The binder covered a patch of strands, flanking helix ends and loops on a MarR family winged helix-turn-helix transcriptional regulator from Priestia. The surface mixed exposed hydrophobic side chains with polar and charged ones. All the complexes described here were computer models, and the binding outcomes were predictions drawn from them, not measurements.

Target sequence: MKEKLAKEYIALILVLFKNFKNLNKNEVKLTHLQNHVVEFMYMKKRDLNIKEISNGLNIAKQQLTNVISELENEGYLIKMPDPRDKRAVLVSLTSKGKSIQEEKWRGIY

Starting nanobody (VHH): QVQLVESGGGLVQAGGSLRLSCAASGFTRDWAVLYWYRQAPGKEREWVAAIIWNDDFIRYADSVKGRFTISRDNAKNTVYLQMNSLKPEDTAVYYCNVKARLRGGGLESYWGQGTQVTVSA

Here is the predicted structure of the unmutated complex.
């Protein structure tokens, strides 16, 4: 029990440290919220619409729209029409967006 | 100075095939995505497929999945849309649309002139 908790605590610290390091190393202009969006999408392993991201992160759609546009401009994700709702936007991570998350988690697993 | 040249449209019988091309130039390739759209007479323009330049990203609309294949030739700066098992419902003007970063700027969107695809019964 103590060993298991220590491993989880160390893993959490390493994740936090890697996030800090990646932000500085890339001269990242990404806010904390931008990083959360990319991470959320990465963990879901599929394309998501704005509503799904808004609900998952408990962020107002209006706030999220700006964050998504910033991320698209920098090449971390792209927007497409949602084929199930032509008035909605579907969002996908690019390889750039995935690579940041894969590097963050590689040293722990 | 972005240039988009579409080609490959024409008349084909149902069940046949066509290959569309979009030759694209005049932008940096560090981030660019090419979309195919189509517009049938009296209908809204609809998205068909997407591919990111220099990325493994490819997506299709459900209506064409399994019949259409998007691909690229980086040496020729050209994206292709291979259309198989064509149906009369695929009749439309097909457009390529490039979304790309210009030097030091944000994303800009550029449209081709379109190429007519007509599928007869």
């Amino acid at each position: 029990m103590k060993e298991k908790l220590a491993k989880e605590y160390i893993a959490l610290i390493l994740v936090l440290f890697k996030n800090f390091k990646n932000l500085n190393k890339n001269e990242v202009k990404l806010t904390h919220l931008q990083n959360h969006v990319v991470e959320f999408m990465y963990m879901k392993k599929r394309d998501l619409n704005i509503k799904e991201i808004s609900n998952g992160l408990n962020i107002a759609k209006q706030q999220l729209t700006n964050v998504i546009s910033e991320l698209e401009n920098e090449g971390y994700l792209i927007k497409m029409p949602d084929p199930r709702d032509k008035r909605a936007v579907l969002v996908s991570l690019t390889s750039k967006g995935k690579s940041i998350q894969e590097e963050k988690w590689r040293g722990i697993y | 100075q972005v240039q988009l040249v579409e080609s490959g449209g024409g008349l084909v019988q149902a069940g046949g095939s066509l290959r569309l091309s979009c030759a694209a130039s005049g932008f940096t390739r560090d981030w660019a995505v090419l979309y195919w759209y189509r517009q049938a007479p009296g209908k809204e323009r609809e998205w068909v497929a997407a591919i990111i330049w220099n990325d493994d990203f490819i997506r299709y609309a459900d209506s064409v999945k399994g019949r259409f294949t998007i691909s690229r030739d980086n040496a020729k700066n050209t994206v292709y849309l291979q259309m198989n098992s064509l149906k009369p419902e695929d009749t439309a003007v097909y457009y390529c649309n490039v979304k790309a970063r210009l030097r030091g700027g944000g994303l800009e969107s550029y449209w081709g002139q379109g190429t007519q695809v007509t599928v007869s019964a």

Numbering runs sequentially along each chain, without an antibody scheme. Every edit was to the binder, and the residues it contacted were the target's. Each variant was built on and compared with the current lead, initially the starting nanobody.

The first variant was Y35P/I52E/F57V/R59G. In CDR1, Tyr35 had hydrogen-bonded to the target's Lys79 backbone. In CDR2, Ile52 had touched Ile78 and Thr94, Phe57 had covered Ile78, Met80 and Ser92, and Arg59 had salt-bridged to Asp47. Predicted affinity decreased sharply, and no reliable pose emerged. Stripping away so many contacts while placing a charge beside hydrophobic Ile78 was probably too much.

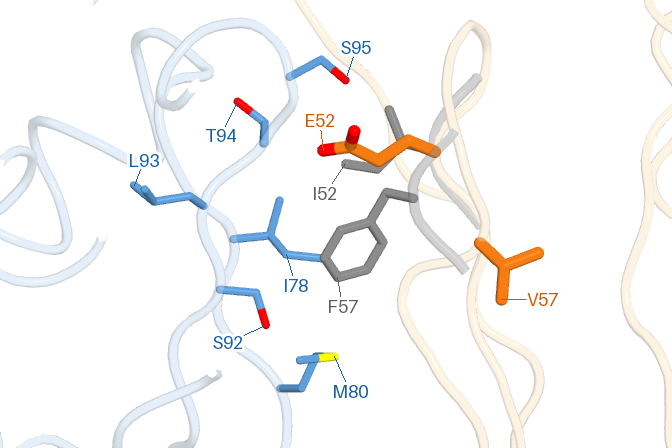
F57V and I52E, overlaid on the earlier pose near target Ile78, Met80 and Thr94, with old side chains gray, new ones orange and target residues blue. Each close-up shows one of several predicted models, with close polar atoms joined by dashes; the description keeps to bonds found in a majority of the models.

Y35D/F57Y/R59K/L107F revisited three of those sites and added CDR3's Leu107, which had rested against target Glu72 and Asn73. The result was a large decrease in predicted affinity, with no dependable binding mode. Though some swaps were conservative, the short aspartate may have been unable to reach the Lys79 backbone.

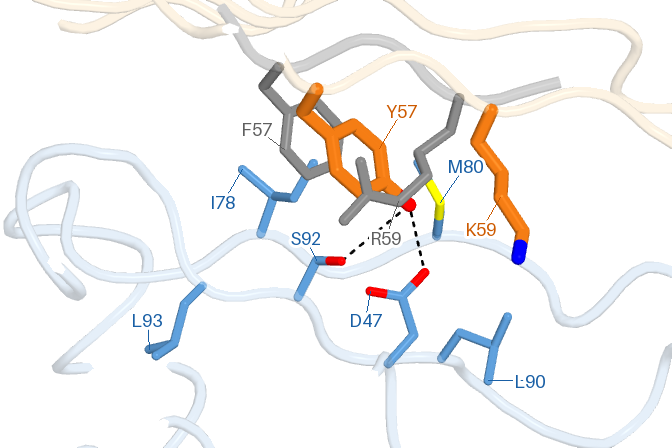
F57Y and R59K beside target Asp47, Ile78, Met80 and Ser92.

In D55E/D56L/F57L/R101E, the binder gave up Asp55, which had hydrogen-bonded to target Ser95, Asp56, which had grazed it, Phe57, and Arg101, which had paired with Glu74. Predicted affinity decreased steeply, leaving the placement uncertain. Putting a glutamate opposite Glu74 plausibly turned attraction into repulsion.

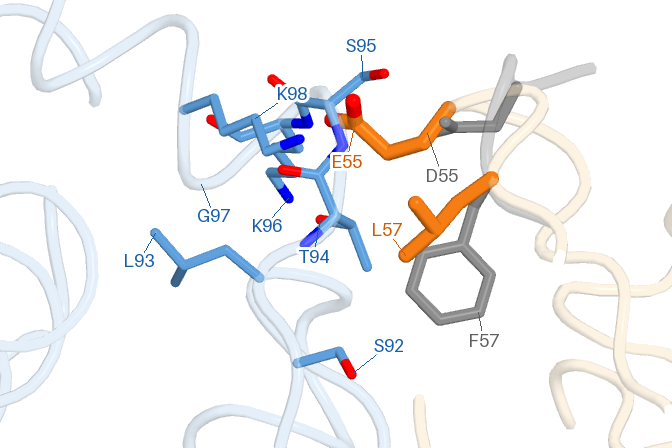
D55E and F57L, overlaid on the earlier pose near target Ser92, Ser95 and Lys96.

F57G/K99R/G106I removed the Phe57 ring and changed CDR3's Lys99, salt-bridged to target Glu72, and Gly106, which had brushed Asn73. Predicted affinity decreased. Gly57 made no lasting contact, and Ile106 still only brushed Asn73. Arg99 kept the salt bridge but sat near the target's positive Lys79, so lost packing and repulsion may both have contributed.

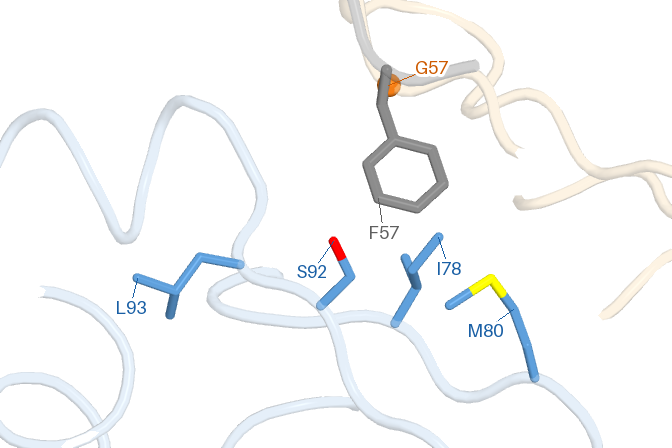
F57G beside target Ile78, Met80 and Ser92.

Next came R29S/D56P/F57W/R101K. Binder Arg29 had made no persistent contact, Asp56 had grazed Ser95, Phe57 had covered the strands, and Arg101 had paired with Glu74. Predicted affinity increased, and this became the current lead. Trp57 kept the packing on Ile78, Met80 and Ser92 and added a hydrogen bond to Ser92, something an indole can offer and a phenyl ring cannot. Pro56 settled against Ser95, perhaps stiffening its loop, while Lys101 lay against Asn73. Tyr35 also reached Met80, and framework Trp47 reached Pro83. No single edit could be credited.

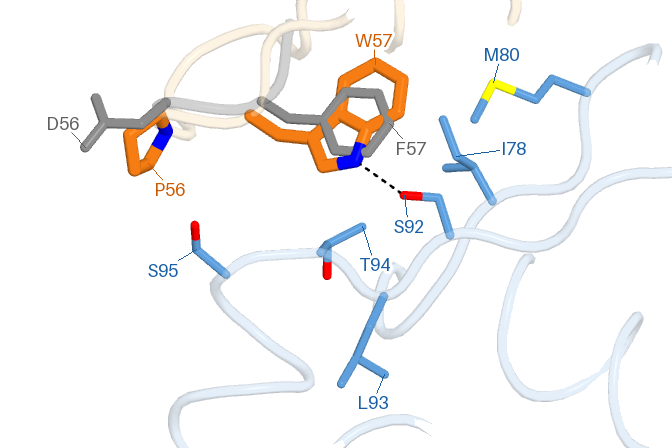
F57W and D56P beside target Ile78, Met80, Ser92 and Ser95.

Y35W/P56L/L107Y enlarged binder residues that had touched target Lys79 and Met80, Ser95, and Glu72, respectively. Predicted affinity decreased greatly. Leu56 and Tyr107 made hydrogen bonds to Ser95 and Glu72, but Trp35 kept only the Met80 contact. Both Trp35 and binder Lys99 lacked the lead's hydrogen bonds to the Lys79 backbone, which suggested that this strand needed a well-placed polar partner more than bulk.

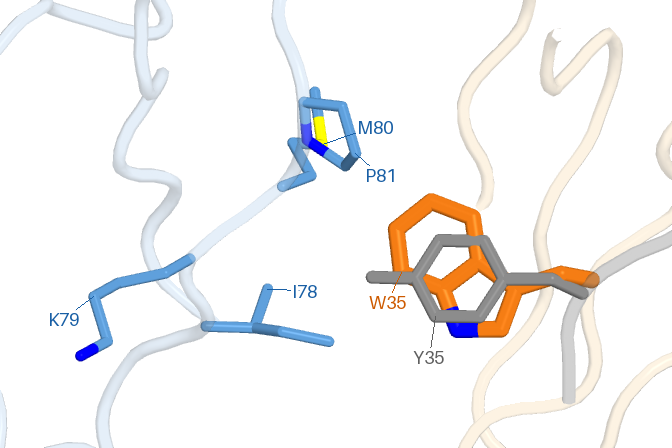
Y35W beside target Lys79, Met80 and Pro81.

Y35S/K99G/K101I replaced Tyr35 and Lys99, both bonded to the target's Lys79 backbone, and Lys101, which had lain against Asn73. A large decrease in predicted affinity followed, without a credible pose. Losing those bonds along with the Lys99 salt bridge to Glu72 was a likely cause.

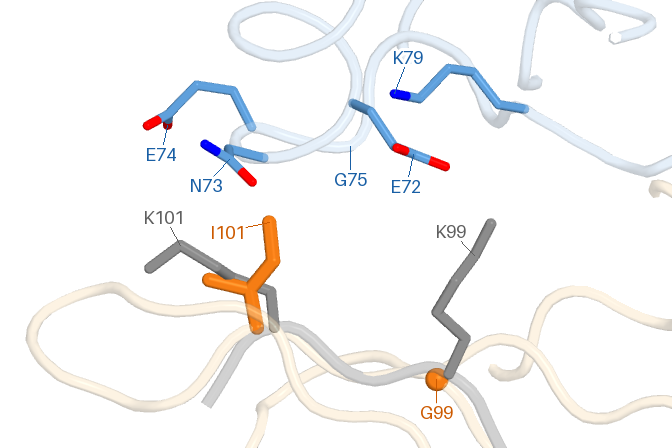
K101I and K99G, overlaid on the earlier pose near target Glu72, Asn73 and Lys79.

Y35F/D55S/R59K altered the side chains that had hydrogen-bonded to target Lys79, to Ser95 and Lys96, and to Ser92, with Arg59 also bridging to Asp47. Predicted affinity decreased sharply, and the model found no settled arrangement. The chemistry may have been too specific for near substitutes: phenylalanine lacks the hydroxyl, serine the charge, and lysine the forked group that can serve two partners.

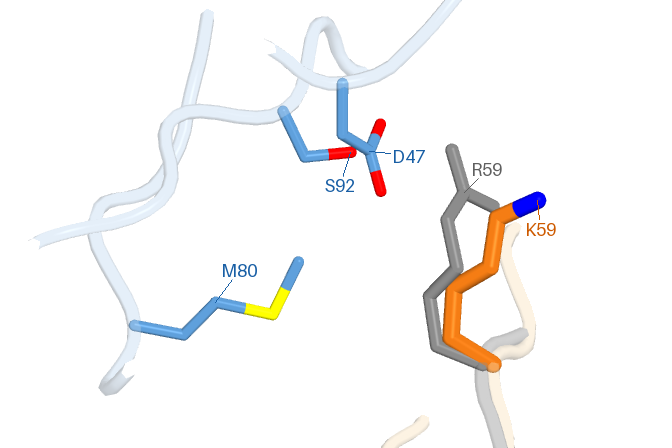
R59K, overlaid on the earlier pose near target Asp47, Met80 and Ser92.

With R59Y/K101T/L107Y, the contacts at stake were Arg59's with target Asp47 and Ser92, Lys101's with Asn73, and Leu107's with Glu72. Predicted affinity showed a steep decrease, and the docking was unreliable. Removing two positive charges probably suited this partly acidic surface poorly.

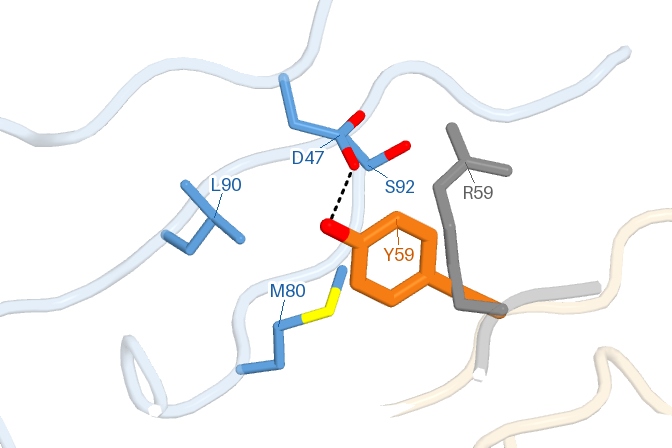
R59Y beside target Asp47, Met80 and Ser92.

P56D/W57F/K101R restored the starting residues where the lead had touched target Ser95, the strands around Ser92, and Asn73. Predicted affinity decreased. Arg101 regained Glu74, but Asp56 lost hold of Ser95, and Phe57 packed without the Ser92 hydrogen bond. Because Ser29 stayed, the earlier gain seemed to lie among these three positions.

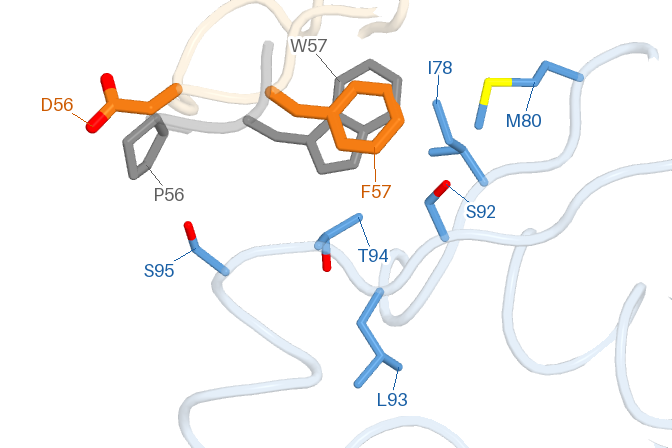
W57F and P56D beside target Ile78, Met80, Ser92 and Ser95.

V33L/D55S/P56S/R59A changed Val33, which had skimmed target Ile78, along with Asp55 and Pro56 at Ser95 and Arg59 at Asp47. The decrease in predicted affinity was large, and no trustworthy pose remained. CDR2 had presumably lost its polar anchors on both sides of Trp57.

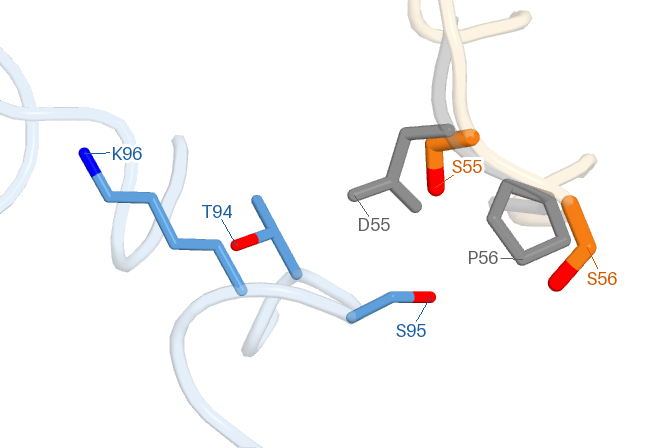
D55S and P56S, overlaid on the earlier pose near target Thr94, Ser95 and Lys96.

In W31I/I52V/W53R, CDR1's Trp31 had spanned target Glu72, Gly75 and Ile78 and hydrogen-bonded to the Glu72 and Asn73 backbone. Ile52 had touched Ile78 and Thr94, while Trp53 had no regular partner. Predicted affinity decreased. Ile31 reached only Gly75, Val52 kept only Ile78, and Arg53 stayed unengaged. An aliphatic residue at 31 apparently could not replace the indole's breadth and hydrogen bonding.

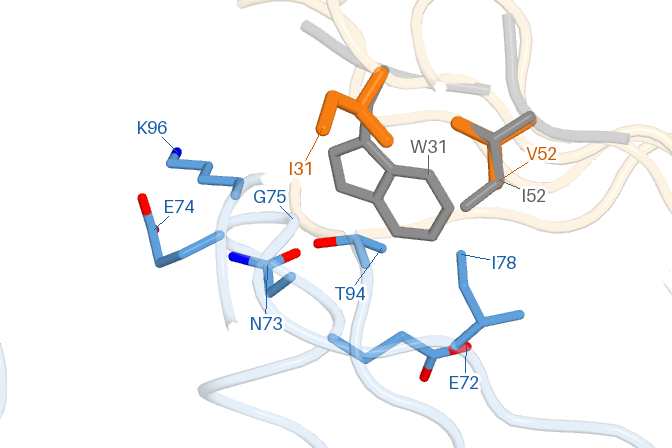
W31I and I52V beside target Glu72, Gly75, Ile78 and Thr94.

W31P/I52E/D55G/R59H again changed Trp31 and Ile52, which had shared target Ile78, together with Asp55 and Arg59, the partners of Ser95 and Asp47. Predicted affinity decreased heavily, with the binder's position unresolved. So many contacts were disturbed that no one edit could be blamed.

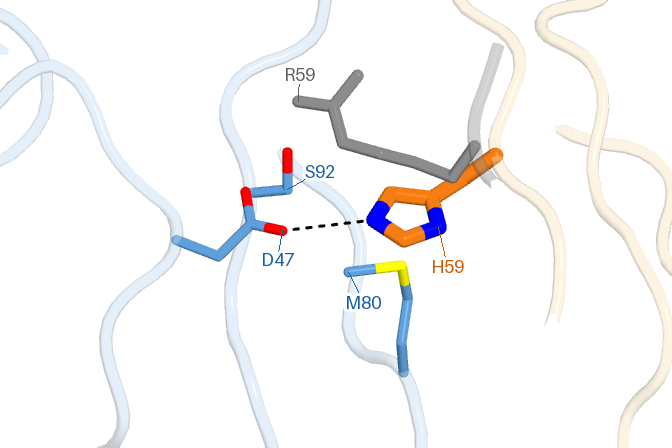
R59H beside target Asp47, Met80 and Ser92.

I52A/L102R/G106Y trimmed Ile52, which had touched target Ile78 and Thr94, and changed CDR3's Leu102 and Gly106, neither in sustained contact. Predicted affinity increased, making this the current lead. Tyr106 lay against Asn73, Arg102 found no partner, and Ala52 only grazed Ile78. Binder Trp31 and Asp55 now reached Thr94, and framework Tyr37 met Pro81, although a few contacts elsewhere were lost. The smaller alanine may have let its neighbours close in while the tyrosine added surface, but neither was tested alone.

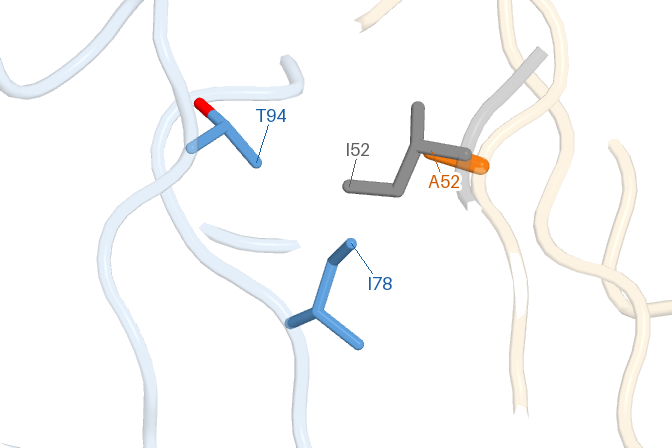
I52A beside target Ile78 and Thr94.

D55K/G105S/Y106R/L107I changed Asp55, bonded to the target's Ser95 and Lys96 backbone, and three CDR3 residues that had gathered around Asn73. Predicted affinity decreased sharply, and no convincing complex formed. Exposed backbone NH groups at the start of a helix generally welcome a carboxylate, so lysine was probably a poor match.

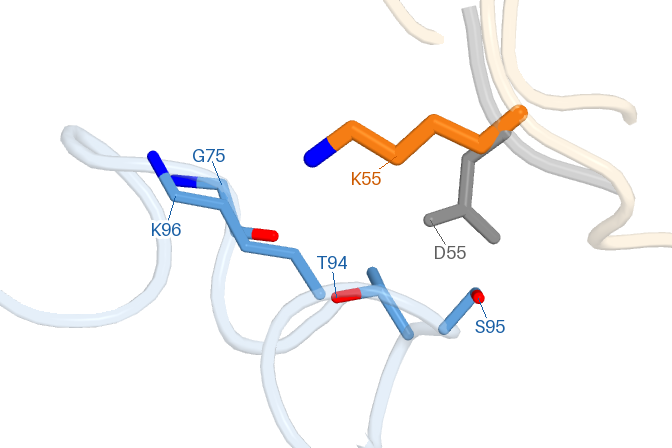
D55K, overlaid on the earlier pose near target Thr94, Ser95 and Lys96.

Y35F/D55V/G105A/Y106F made the partners of target Lys79, Ser95 and Asn73 more hydrophobic, including Gly105, whose backbone had bonded to Asn73. Predicted affinity underwent a large decrease, leaving the pose in doubt. Phenylalanine and valine side chains could not have supplied the hydrogen bonds of Tyr35 and Asp55, which likely mattered.

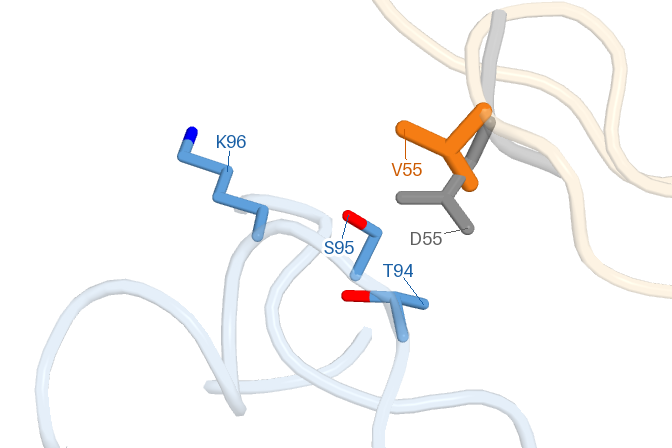
D55V, overlaid on the earlier pose near target Thr94, Ser95 and Lys96.

W31V/D55G/Y106H replaced Trp31, which had stretched from target Glu72 to Thr94, Asp55 at Ser95 and Lys96, and Tyr106 at Asn73. Predicted affinity decreased. His106 added a hydrogen bond to Asn73, but Val31 touched only Gly75 and Gly55 lost contact. Binder Pro56 also left Ser95, and Lys101 lost the salt bridge to Glu74 that it had made in this lead. The losses apparently outweighed the gains around Asn73.

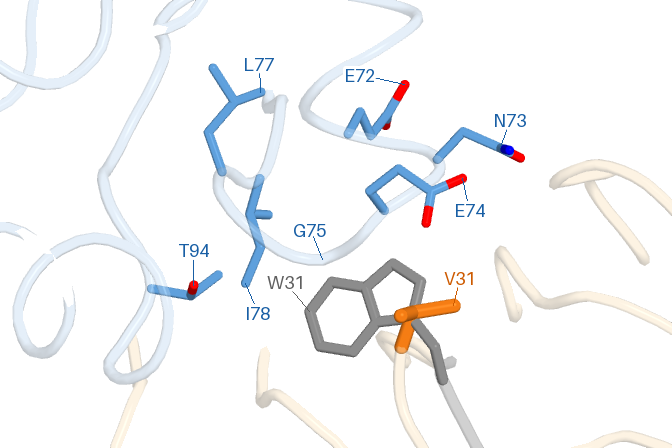
W31V beside target Glu72, Gly75, Ile78 and Thr94.

Y35N/D55L/P56Y/W57L changed Tyr35 at target Lys79, Asp55 and Pro56 at Ser95, and Trp57 over Ile78, Met80 and Ser92. Predicted affinity decreased greatly, and the binder had no well-defined placement. The leucines could not offer their predecessors' side-chain hydrogen bonds, and asparagine was probably too short to stand in for tyrosine.

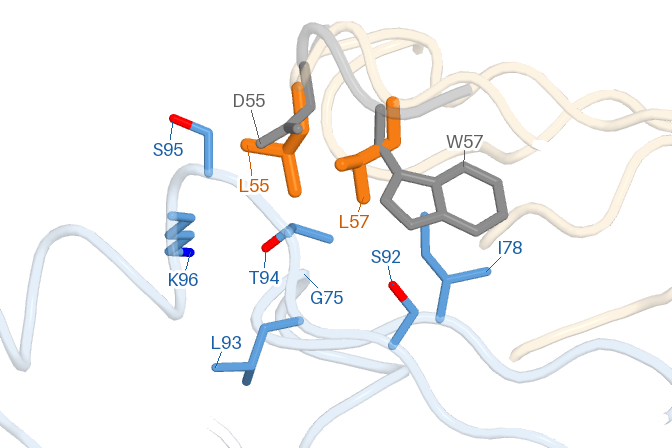
W57L and D55L, overlaid on the earlier pose near target Ile78, Ser92 and Ser95.

The best design overall carried R29S/I52A/D56P/F57W/R101K/L102R/G106Y. Its predicted affinity was far higher than the starting nanobody's, and its interface was modelled with confidence.

Final sequence: QVQLVESGGGLVQAGGSLRLSCAASGFTSDWAVLYWYRQAPGKEREWVAAIAWNDPWIRYADSVKGRFTISRDNAKNTVYLQMNSLKPEDTAVYYCNVKAKRRGGYLESYWGQGTQVTVSA

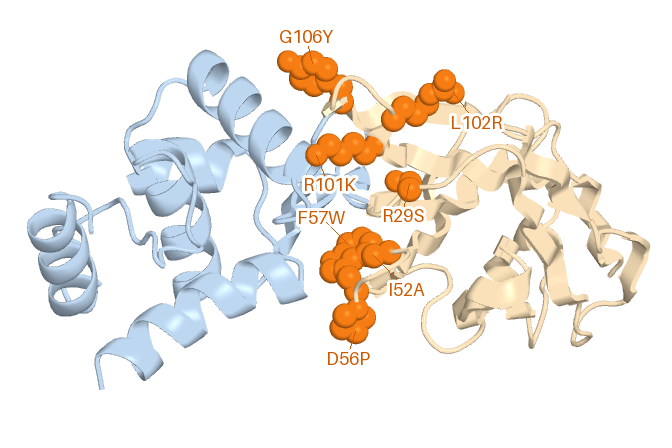
The final complex, with the target pale blue, the binder pale orange and side chains differing from the start as orange spheres.

Taken together, the predictions favored broad aromatic side chains that could also hydrogen-bond: binder Trp31 by target Glu72, Gly75 and Ile78, Tyr35 at the Lys79 backbone, and Trp57 over Ile78, Met80 and Ser92. Framework Tyr37 and Trp47 extended this cover toward the target's Pro81 and Pro83. Around that centre, the models favored binder Asp55 and Pro56 at the helix beginning with target Ser95, and positive Arg59, Lys99 and Lys101 facing target Asp47, Glu72 and Glu74. They also favored a small alanine at binder position 52, with Gly105, Tyr106 and Leu107 around target Asn73.

The predictions argued against shrinking binder positions 31 or 57, putting an acid at 52 or 101, or replacing Asp55. Every variant that changed Tyr35, Arg59 or Leu107 showed a large decrease in predicted affinity, even with similar side chains. Since edits always came in groups, these preferences remained inferences about the individual positions.